A helical tyrosine, together with a proline and a phenylalanine from a loop, forms a hydrophobic patch amid charged residues on the target, a DUF4326 domain-containing protein from Bacteroides sp.

Target sequence: MVVNLRKSNYNIYIGRGSKWGNPFIIGRDGNREEVIRKYREYIMQSDLLNDLEELRGKVLGCFCKPKACHGDVLVELLKRK

Starting antibody Fv: VH: QVQLQQSGAELMKPGASVKISCKSTGYTSTAGYIEWIKQRPGHGLEWIGEIIPVVNHANYNEKFKGKATFTADTSSNTAYMQLSSLTFEDSAVYYCARARRSSLPGGLDYWGQGTSVTVSS VL: DIVMTQSPSSLSASLGGRVTITCKASQDIQGFLGWYQHRPGKGPRLLIHYASKLQPGIPSRFSGGGSGRDYSFNISNLEPEDIATYYCLQQSGDYTFGGGTKLEIK

Predicted starting complex, target first:
């Protein structure tokens, strides 16, 4: 579902600069786990939830993988009804 | 129809504080950012930082920490920047800007008209 | 901070002519660069995003390209309304603008 866009083809860019990007910065806003948790809170409060179906069945590209990232939150939310 | 409307020009004394507003109207995402940009006369554009209004979270350019403070009121779709301890170097036009809602890497699609701050004794 | 070195700082060209402006980043910015037009008395306007993607409604005589650290911007068939200062902006890290290029039409 989420791939490193330098290594794999992808359908949708989810990195910084896109509407799906994580606004929280590792180091500045916490460690990797903390910024992912902050992203979850952010996405849950936003109207981006209404757009989640755009991502269903798509390969999501960012620079983050294989490390954990905000893309994992999007995949998790898509798995829920 | 997305518009960013900024508050009017300010004439200020050294040492004072000023608060500039930026109101979003039209087709605006609740998940977006408001960017703040400075331009001194005879100089280029300089990024001050950004605020994410829905979580009231700000990221500052290190150069402007202690100078600028961002806040937002989501009920009125208005972001604010306060500049403290004004000096002549704070005399500039200040812009707010934001990206359109897009799944592509984008730029700053929407800009306010600018707010002129003049600091003089 | 990522330093953006924009060249030239000013230039003068004839109507109908062509100009090239460059920006060089102090590190790889992966194409996260936009080009902006700033006319006197108006707010900046985004022309090009993601190094080469033309914004809707912007004439095709504007173009951009490059990758890594090296980026270019071109205006062909210059018109009087192109009198402005042009800036690149990198958005890979904390945002930084190039120093700007003031364009005059002679």
């Amino acid at each position: 579902m989420v791939v490193n866009l330098r290594k794999s083809n992808y359908n949708i860019y989810i990195g910084r600069g896109s509407k799906w990007g994580n606004p929280f910065i590792i180091g500045r806003d916490g460690n990797r786990e903390e910024v992912i948790r902050k992203y979850r809170e952010y996405i849950m409060q936003s109207d981006l939830l209404n757009d989640l179906e755009e991502l269903r069945g798509k390969v999501l590209g960012c620079f983050c993988k294989p490390k954990a990232c905000h893309g994992d939150v999007l995949v998790e939310l898509l798995k829920r009804k | 129809q997305v518009q960013l409307q900024q508050s009017g020009a300010e004439l200020m004394k050294p040492g004072a504080s000023v608060k500039i507003s930026c109101k979003s109207t039209g087709y605006t995402s609740t998940a977006g950012y408001i960017e703040w940009i400075k331009q001194r006369p005879g100089h280029g554009l300089e990024w001050i930082g950004e605020i994410i209004p829905v979580v009231n979270h700000a990221n500052y350019n290190e150069k402007f920490k202690g100078k600028a403070t961002f806040t937002a009121d989501t009920s009125s779709n208005t972001a604010y920047m306060q500049l403290s301890s004004l000096t002549f170097e704070d005399s500039a036009v200040y812009y707010c800007a934001r990206a359109r809602r897009s799944s592509l890497p984008g730029g700053l699609d929407y800009w306010g008209q600018g707010t002129s701050v003049t600091v003089s004794s | 901070d990522i330093v953006m070195t924009q060249s030239p700082s000013s230039l003068s060209a004839s109507l109908g002519g062509r100009v090239t402006i460059t920006c060089k980043a102090s590190q790889d910015i992966q194409g996260f660069l936009g080009w902006y037009q700033h006319r006197p008395g108006k707010g900046p306007r985004l022309l090009i995003h993601y190094a080469s993607k033309l914004q809707p409604g912007i004439p095709s005589r504007f173009s951009g390209g490059g990758s890594g650290r090296d980026y270019s911007f071109n205006i062909s068939n210059l018109e009087p309304e192109d009198i402005a200062t042009y800036y690149c902006l990198q958005q890979s890290g904390d945002y930084t603008f190039g120093g700007g290029t003031k364009l005059e039409i002679k």

All structures and binding effects here are model predictions, so experiments might show something different. Numbering is sequential along each chain. Antibody residues are marked heavy or light, and the residues they contact belong to the target.

## Heavy 101 and 102

What does heavy R101L+S102R do? Heavy R101 forms salt bridges with D47 and D51 but lies against the like-charged K19, whose backbone hydrogen-bonds with that of heavy S102.

The variant outperforms the start in silico and becomes the running best. Leucine still rests on K19, and the backbone bond survives. Relieving charge repulsion may outweigh the lost salt bridges, though neither mutation is tested alone.

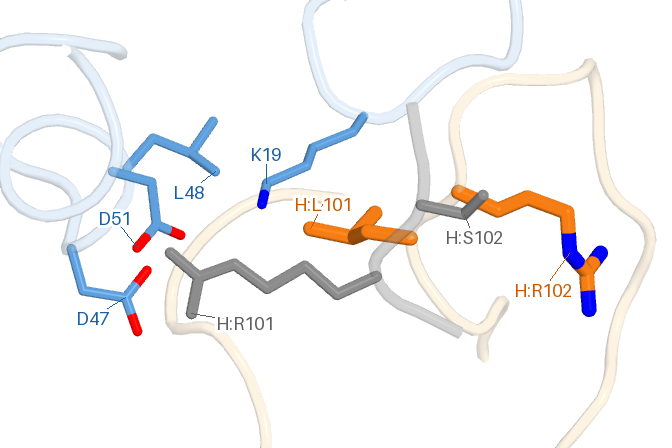
Heavy R101L+S102R near target K19, D47 and D51, with old side chains gray, new ones orange and target residues blue. The close-ups each come from a single predicted structure, whose polar contacts are dashed; the text follows the consensus of the predictions, so the two can differ.

## Heavy 101, light 93 and 94

How does heavy L101Y with light G93R+D94S fare? Heavy L101 contacts K19, light G93 grazes R16, and light D94 pairs with R28.

It underperforms the running best in silico. Tyrosine covers S18 and K19, but the arginine finds no stable partner and the salt bridge disappears. Adding positive charge near target arginines while removing negative charge probably hurts.

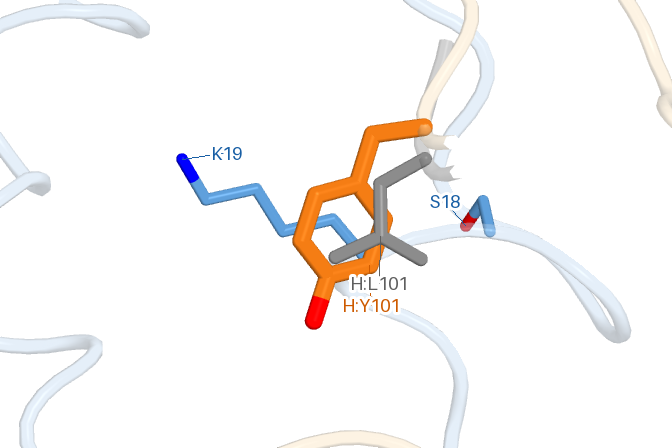
Heavy L101Y beside target S18 and K19, with the old binder overlaid on the new pose.

## Light 91 to 93

What follows from light Q91T+S92W+G93Y? Light Q91 and G93 skim R16, to which light S92 makes a backbone hydrogen bond.

In silico, the variant underperforms. Tyrosine reaches R16, I25 and R28, but tryptophan makes only glancing contact. The pose shifts and heavy-chain contacts with P23 and F24 are lost, which may explain the decline.

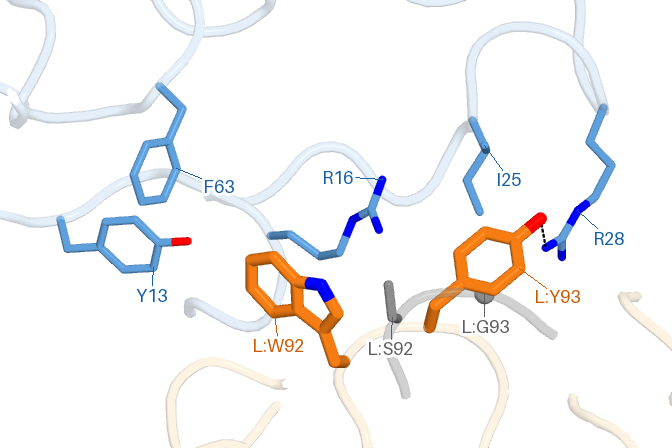
Light S92W+G93Y near target R16, I25 and R28.

## Heavy 29, 50 and 104

What about heavy S29Q+E50V+L104F? Heavy S29 hydrogen-bonds to D47, heavy E50 now pairs with R28, and heavy L104 brushes Y13, G17 and S18.

This combination underperforms in silico. Phenylalanine lies against R16, P23 and I25, and valine against R28, but the antibody moves. Heavy positions 29 and 30 both lose their bonds to D47, a plausible cost.

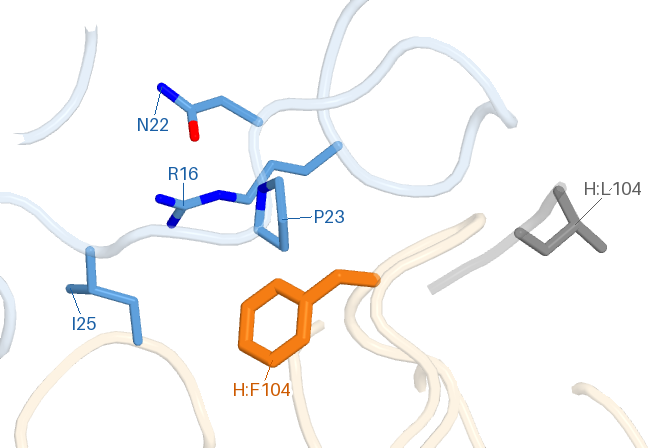
Heavy L104F near target R16, P23 and I25, with the old binder overlaid on the new pose.

## Heavy 29 and 104

How does heavy S29A+L104M compare? The serine bonds to D47, while the leucine has only faint target contact.

It underperforms by a wide margin in silico, and no reliable pose emerges. Alanine lacks the hydroxyl that serves D47, but the methionine could also be responsible.

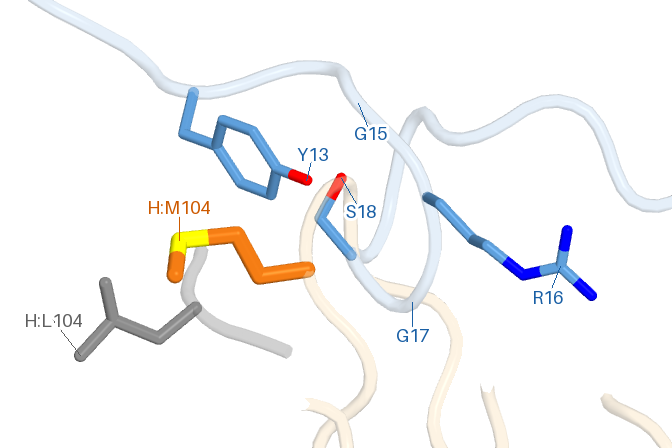
Heavy L104M near target Y13, G17 and S18, overlaid on the earlier design's pose.

## Heavy 27 and 104

What happens with heavy Y27I+L104I? Heavy Y27 only grazes D47, and heavy L104 sits loosely by Y13, G17 and S18.

The pair greatly underperforms in silico, and its placement is uncertain. Such slight contacts cannot explain this, though the original residues may support their loops' shapes.

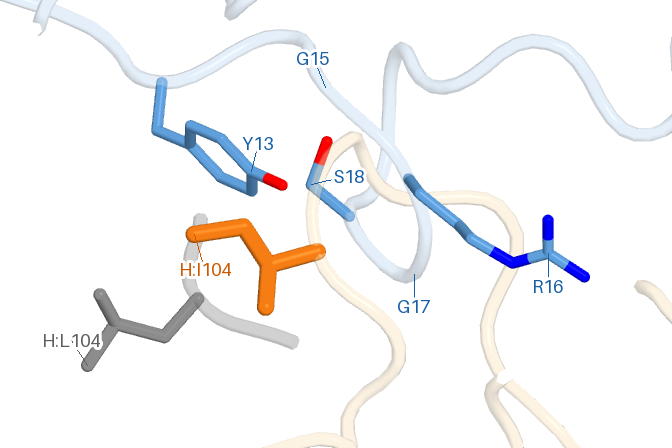
Heavy L104I near target Y13, G17 and S18, overlaid on the earlier design's pose.

## Heavy 29, 31 and 52

What is the effect of heavy S29K+A31V+I52M? Heavy S29 bonds to D47, heavy A31 nestles against Y42 and L48, and heavy I52 meets P23, F24 and Y42.

In silico, it underperforms severely, with no dependable pose. Larger or reshaped side chains may crowd this patch, but no single mutation can be blamed.

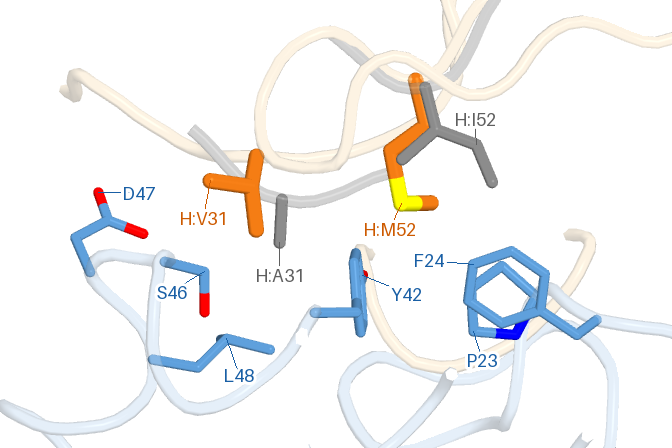
Heavy I52M+A31V near target P23, F24, Y42 and L48, overlaid on the earlier design's pose.

## Light 92 to 94

Where does light S92W+G93Y+D94N lead? The original residues supply a backbone bond to R16, a faint touch on R16 and a salt bridge to R28, respectively.

The variant outperforms the running best in silico and replaces it. Tryptophan keeps the backbone bond and lies against R16, tyrosine covers I25 and R28, and asparagine hydrogen-bonds to R28. Aromatic rings suit arginine's flat charged group, which probably helps. The same rings fared worse alongside light Q91T and with light D94 retained, so context appears to matter.

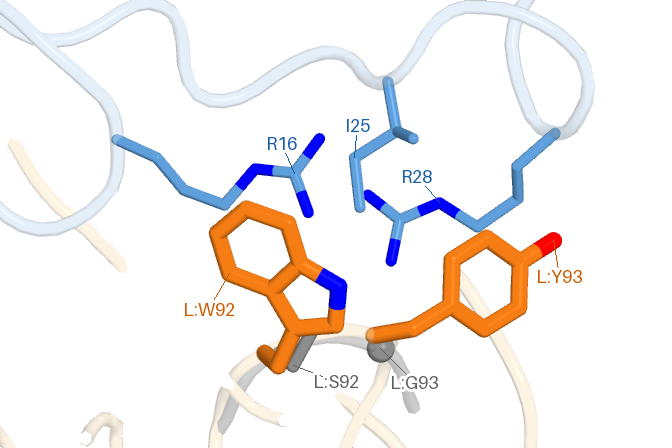
Light S92W+G93Y with target R16, I25 and R28.

## Heavy 29 and 31

What does heavy S29H+A31L bring? The serine bonds to D47, and the alanine contacts Y42 and L48.

It underperforms the new running best substantially in silico. Histidine merely brushes D51, leucine sits against K19 instead, and heavy T30 loses contacts with D47. The added bulk seems to displace this loop.

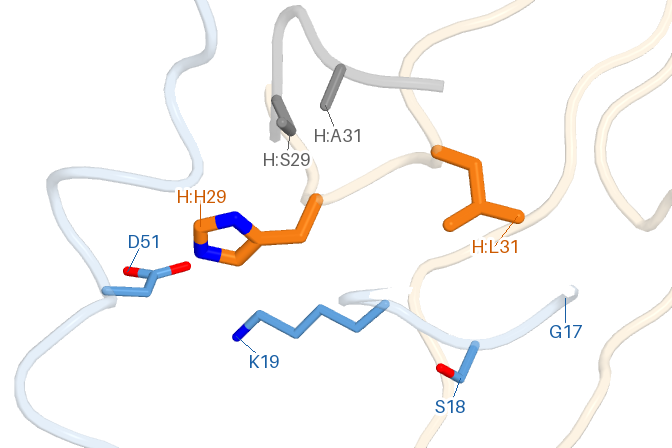
Heavy A31L+S29H near target K19 and D51, with the old binder overlaid on the new pose.

## Heavy 58 and 103

Does heavy A58I+S103E make a difference? Heavy A58 has no lasting target contact, and heavy S103 skims Y13 and S18.

This pair outperforms the running best in silico and is carried forward. Neither new residue makes firm contact, but heavy Y33 gains a hydrogen bond to R28, and heavy V55 and H57 settle against Q45 and D29. The benefit may be indirect, or glutamate may suit the positively charged surroundings.

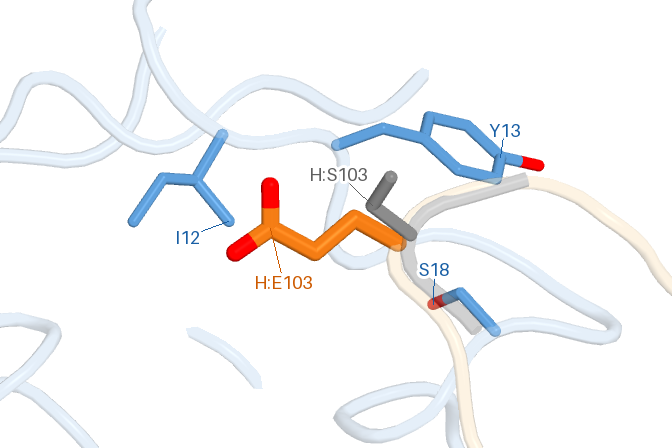
Heavy S103E near target I12, Y13 and S18.

## Heavy 99 and 106

What comes of heavy A99G+G106Y? Heavy A99 makes no stable target contact, while heavy G106 bonds to G17, backbone to backbone.

The result underperforms in silico. Tyrosine keeps that bond and rests on G17 and S18, but the heavy Y33 bond to R28 and the heavy H57 packing on D29 vanish. Glycine at the loop's base may loosen it.

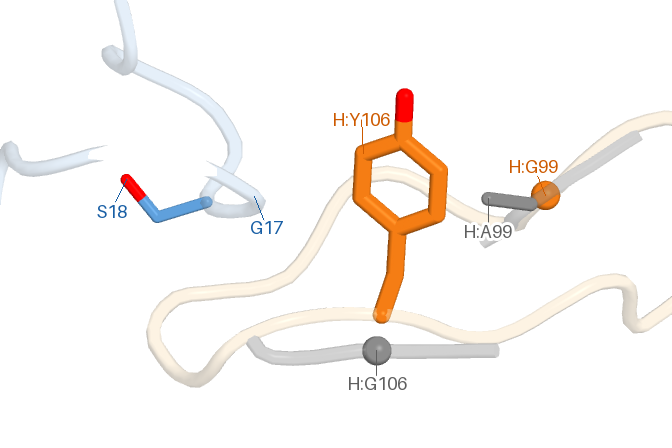
Heavy G106Y+A99G with target G17 and S18.

## Heavy 34, 103 and 106

How does heavy I34V+E103R+G106Y perform? Heavy I34 has no persistent target contact, heavy E103 grazes I12, Y13 and S18, and heavy G106 bonds to G17.

It underperforms markedly in silico. Apart from tyrosine covering G17 and S18, contacts hardly change, so they offer little explanation. Charge reversal near a lysine- and arginine-bearing loop is one possible cause, and altered internal packing from the valine is another.

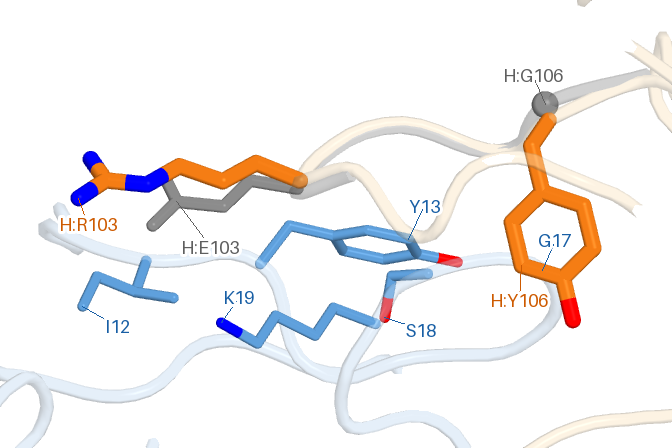
Heavy E103R+G106Y near target Y13, G17, S18 and K19.

## Heavy 106 and light 91

And heavy G106Y with light Q91T? The glycine bonds to G17, and the glutamine now has no regular target contact.

The variant roughly matches the running best in silico and is not kept. Tyrosine again covers G17 and S18, while heavy V54 loses S46. Unless the two mutations offset each other, the ring is tolerated, which points to its companion mutations in the previous two variants.

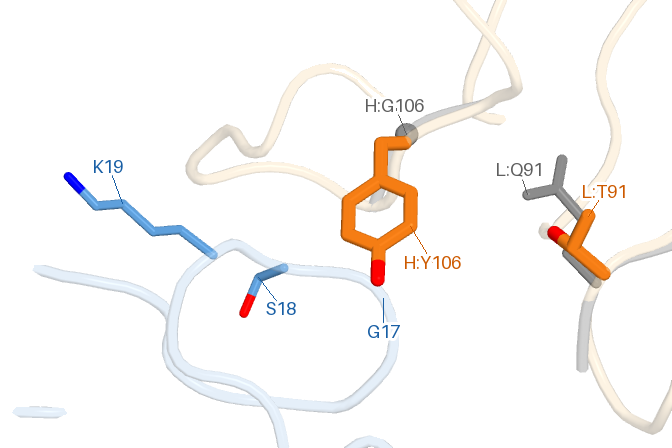
Heavy G106Y near target G17, S18 and K19, in the variant with light Q91T.

## Heavy 57 and light 93

What changes with heavy H57Y and light Y93S? Heavy H57 contacts F24 and hydrogen-bonds to D29, while light Y93 covers I25 and R28.

In silico, this variant underperforms considerably. The heavy-chain tyrosine preserves histidine's contacts, but serine loses touch with the target and heavy Y33 loses its bond to R28. The missing light-chain ring is the likelier cause.

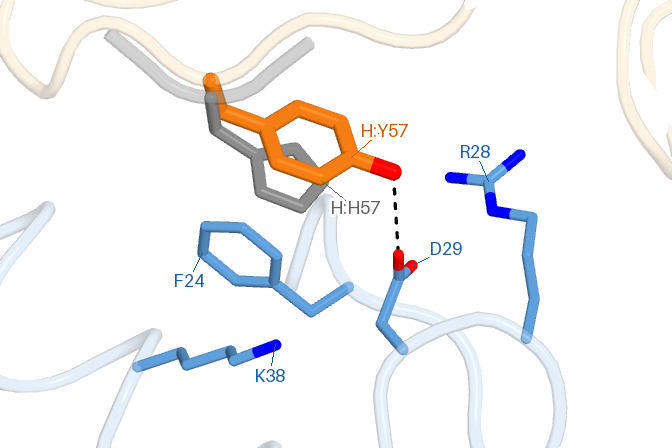
Heavy H57Y with target F24, R28 and D29.

## Heavy 101 and light 93

How do heavy L101Q and light Y93R fare together? The leucine rests on K19, and the tyrosine on I25 and R28.

They underperform sharply in silico. Glutamine still meets K19, while arginine keeps I25 but loses R28. Like-charge repulsion may contribute, as may a more polar side chain against lysine's hydrocarbon stem.

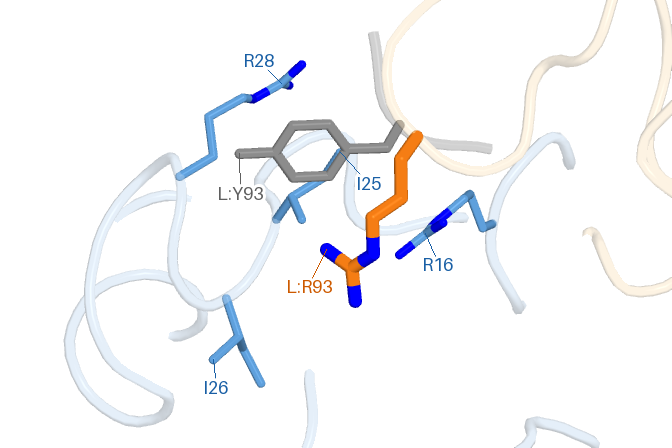
Light Y93R near target R16, I25 and R28.

## What the predictions favor

The best design overall carries heavy R101L+S102R+A58I+S103E and light S92W+G93Y+D94N. It far outperforms the start in silico, with moderate confidence in its predicted interface.

Final sequence: VH: QVQLQQSGAELMKPGASVKISCKSTGYTSTAGYIEWIKQRPGHGLEWIGEIIPVVNHINYNEKFKGKATFTADTSSNTAYMQLSSLTFEDSAVYYCARARLRELPGGLDYWGQGTSVTVSS VL: DIVMTQSPSSLSASLGGRVTITCKASQDIQGFLGWYQHRPGKGPRLLIHYASKLQPGIPSRFSGGGSGRDYSFNISNLEPEDIATYYCLQQWYNYTFGGGTKLEIK

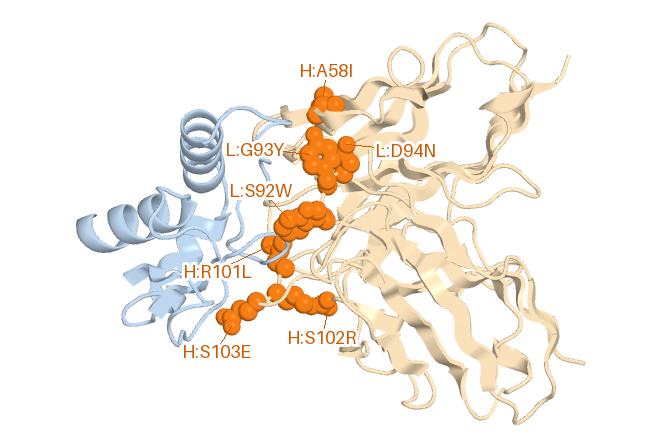
The final complex, with the target pale blue, the binder pale orange and side chains that differ from the start as orange spheres.

The predictions favor small hydroxyl side chains at heavy 29 and 30 for D47, and alanine at heavy 31 against Y42 and L48. Heavy Y33, I52, V54 and V55 cover the hydrophobic patch around P23, F24 and Y42, with heavy H57 reaching D29. Leucine at heavy 101 suits K19, while heavy 102 and 106 bond to K19 and G17 through their backbones.

The target's R16, I25 and R28 appear to want aromatic rings at light 92 and 93, with heavy E50, heavy Y33 and light N94 as polar partners for R28.

Because mutations always come in groups, these preferences remain inferences. The predictions argue against replacing heavy S29 or L104, enlarging heavy A31, removing the ring at light 93, or placing arginine at light 93 or heavy 103.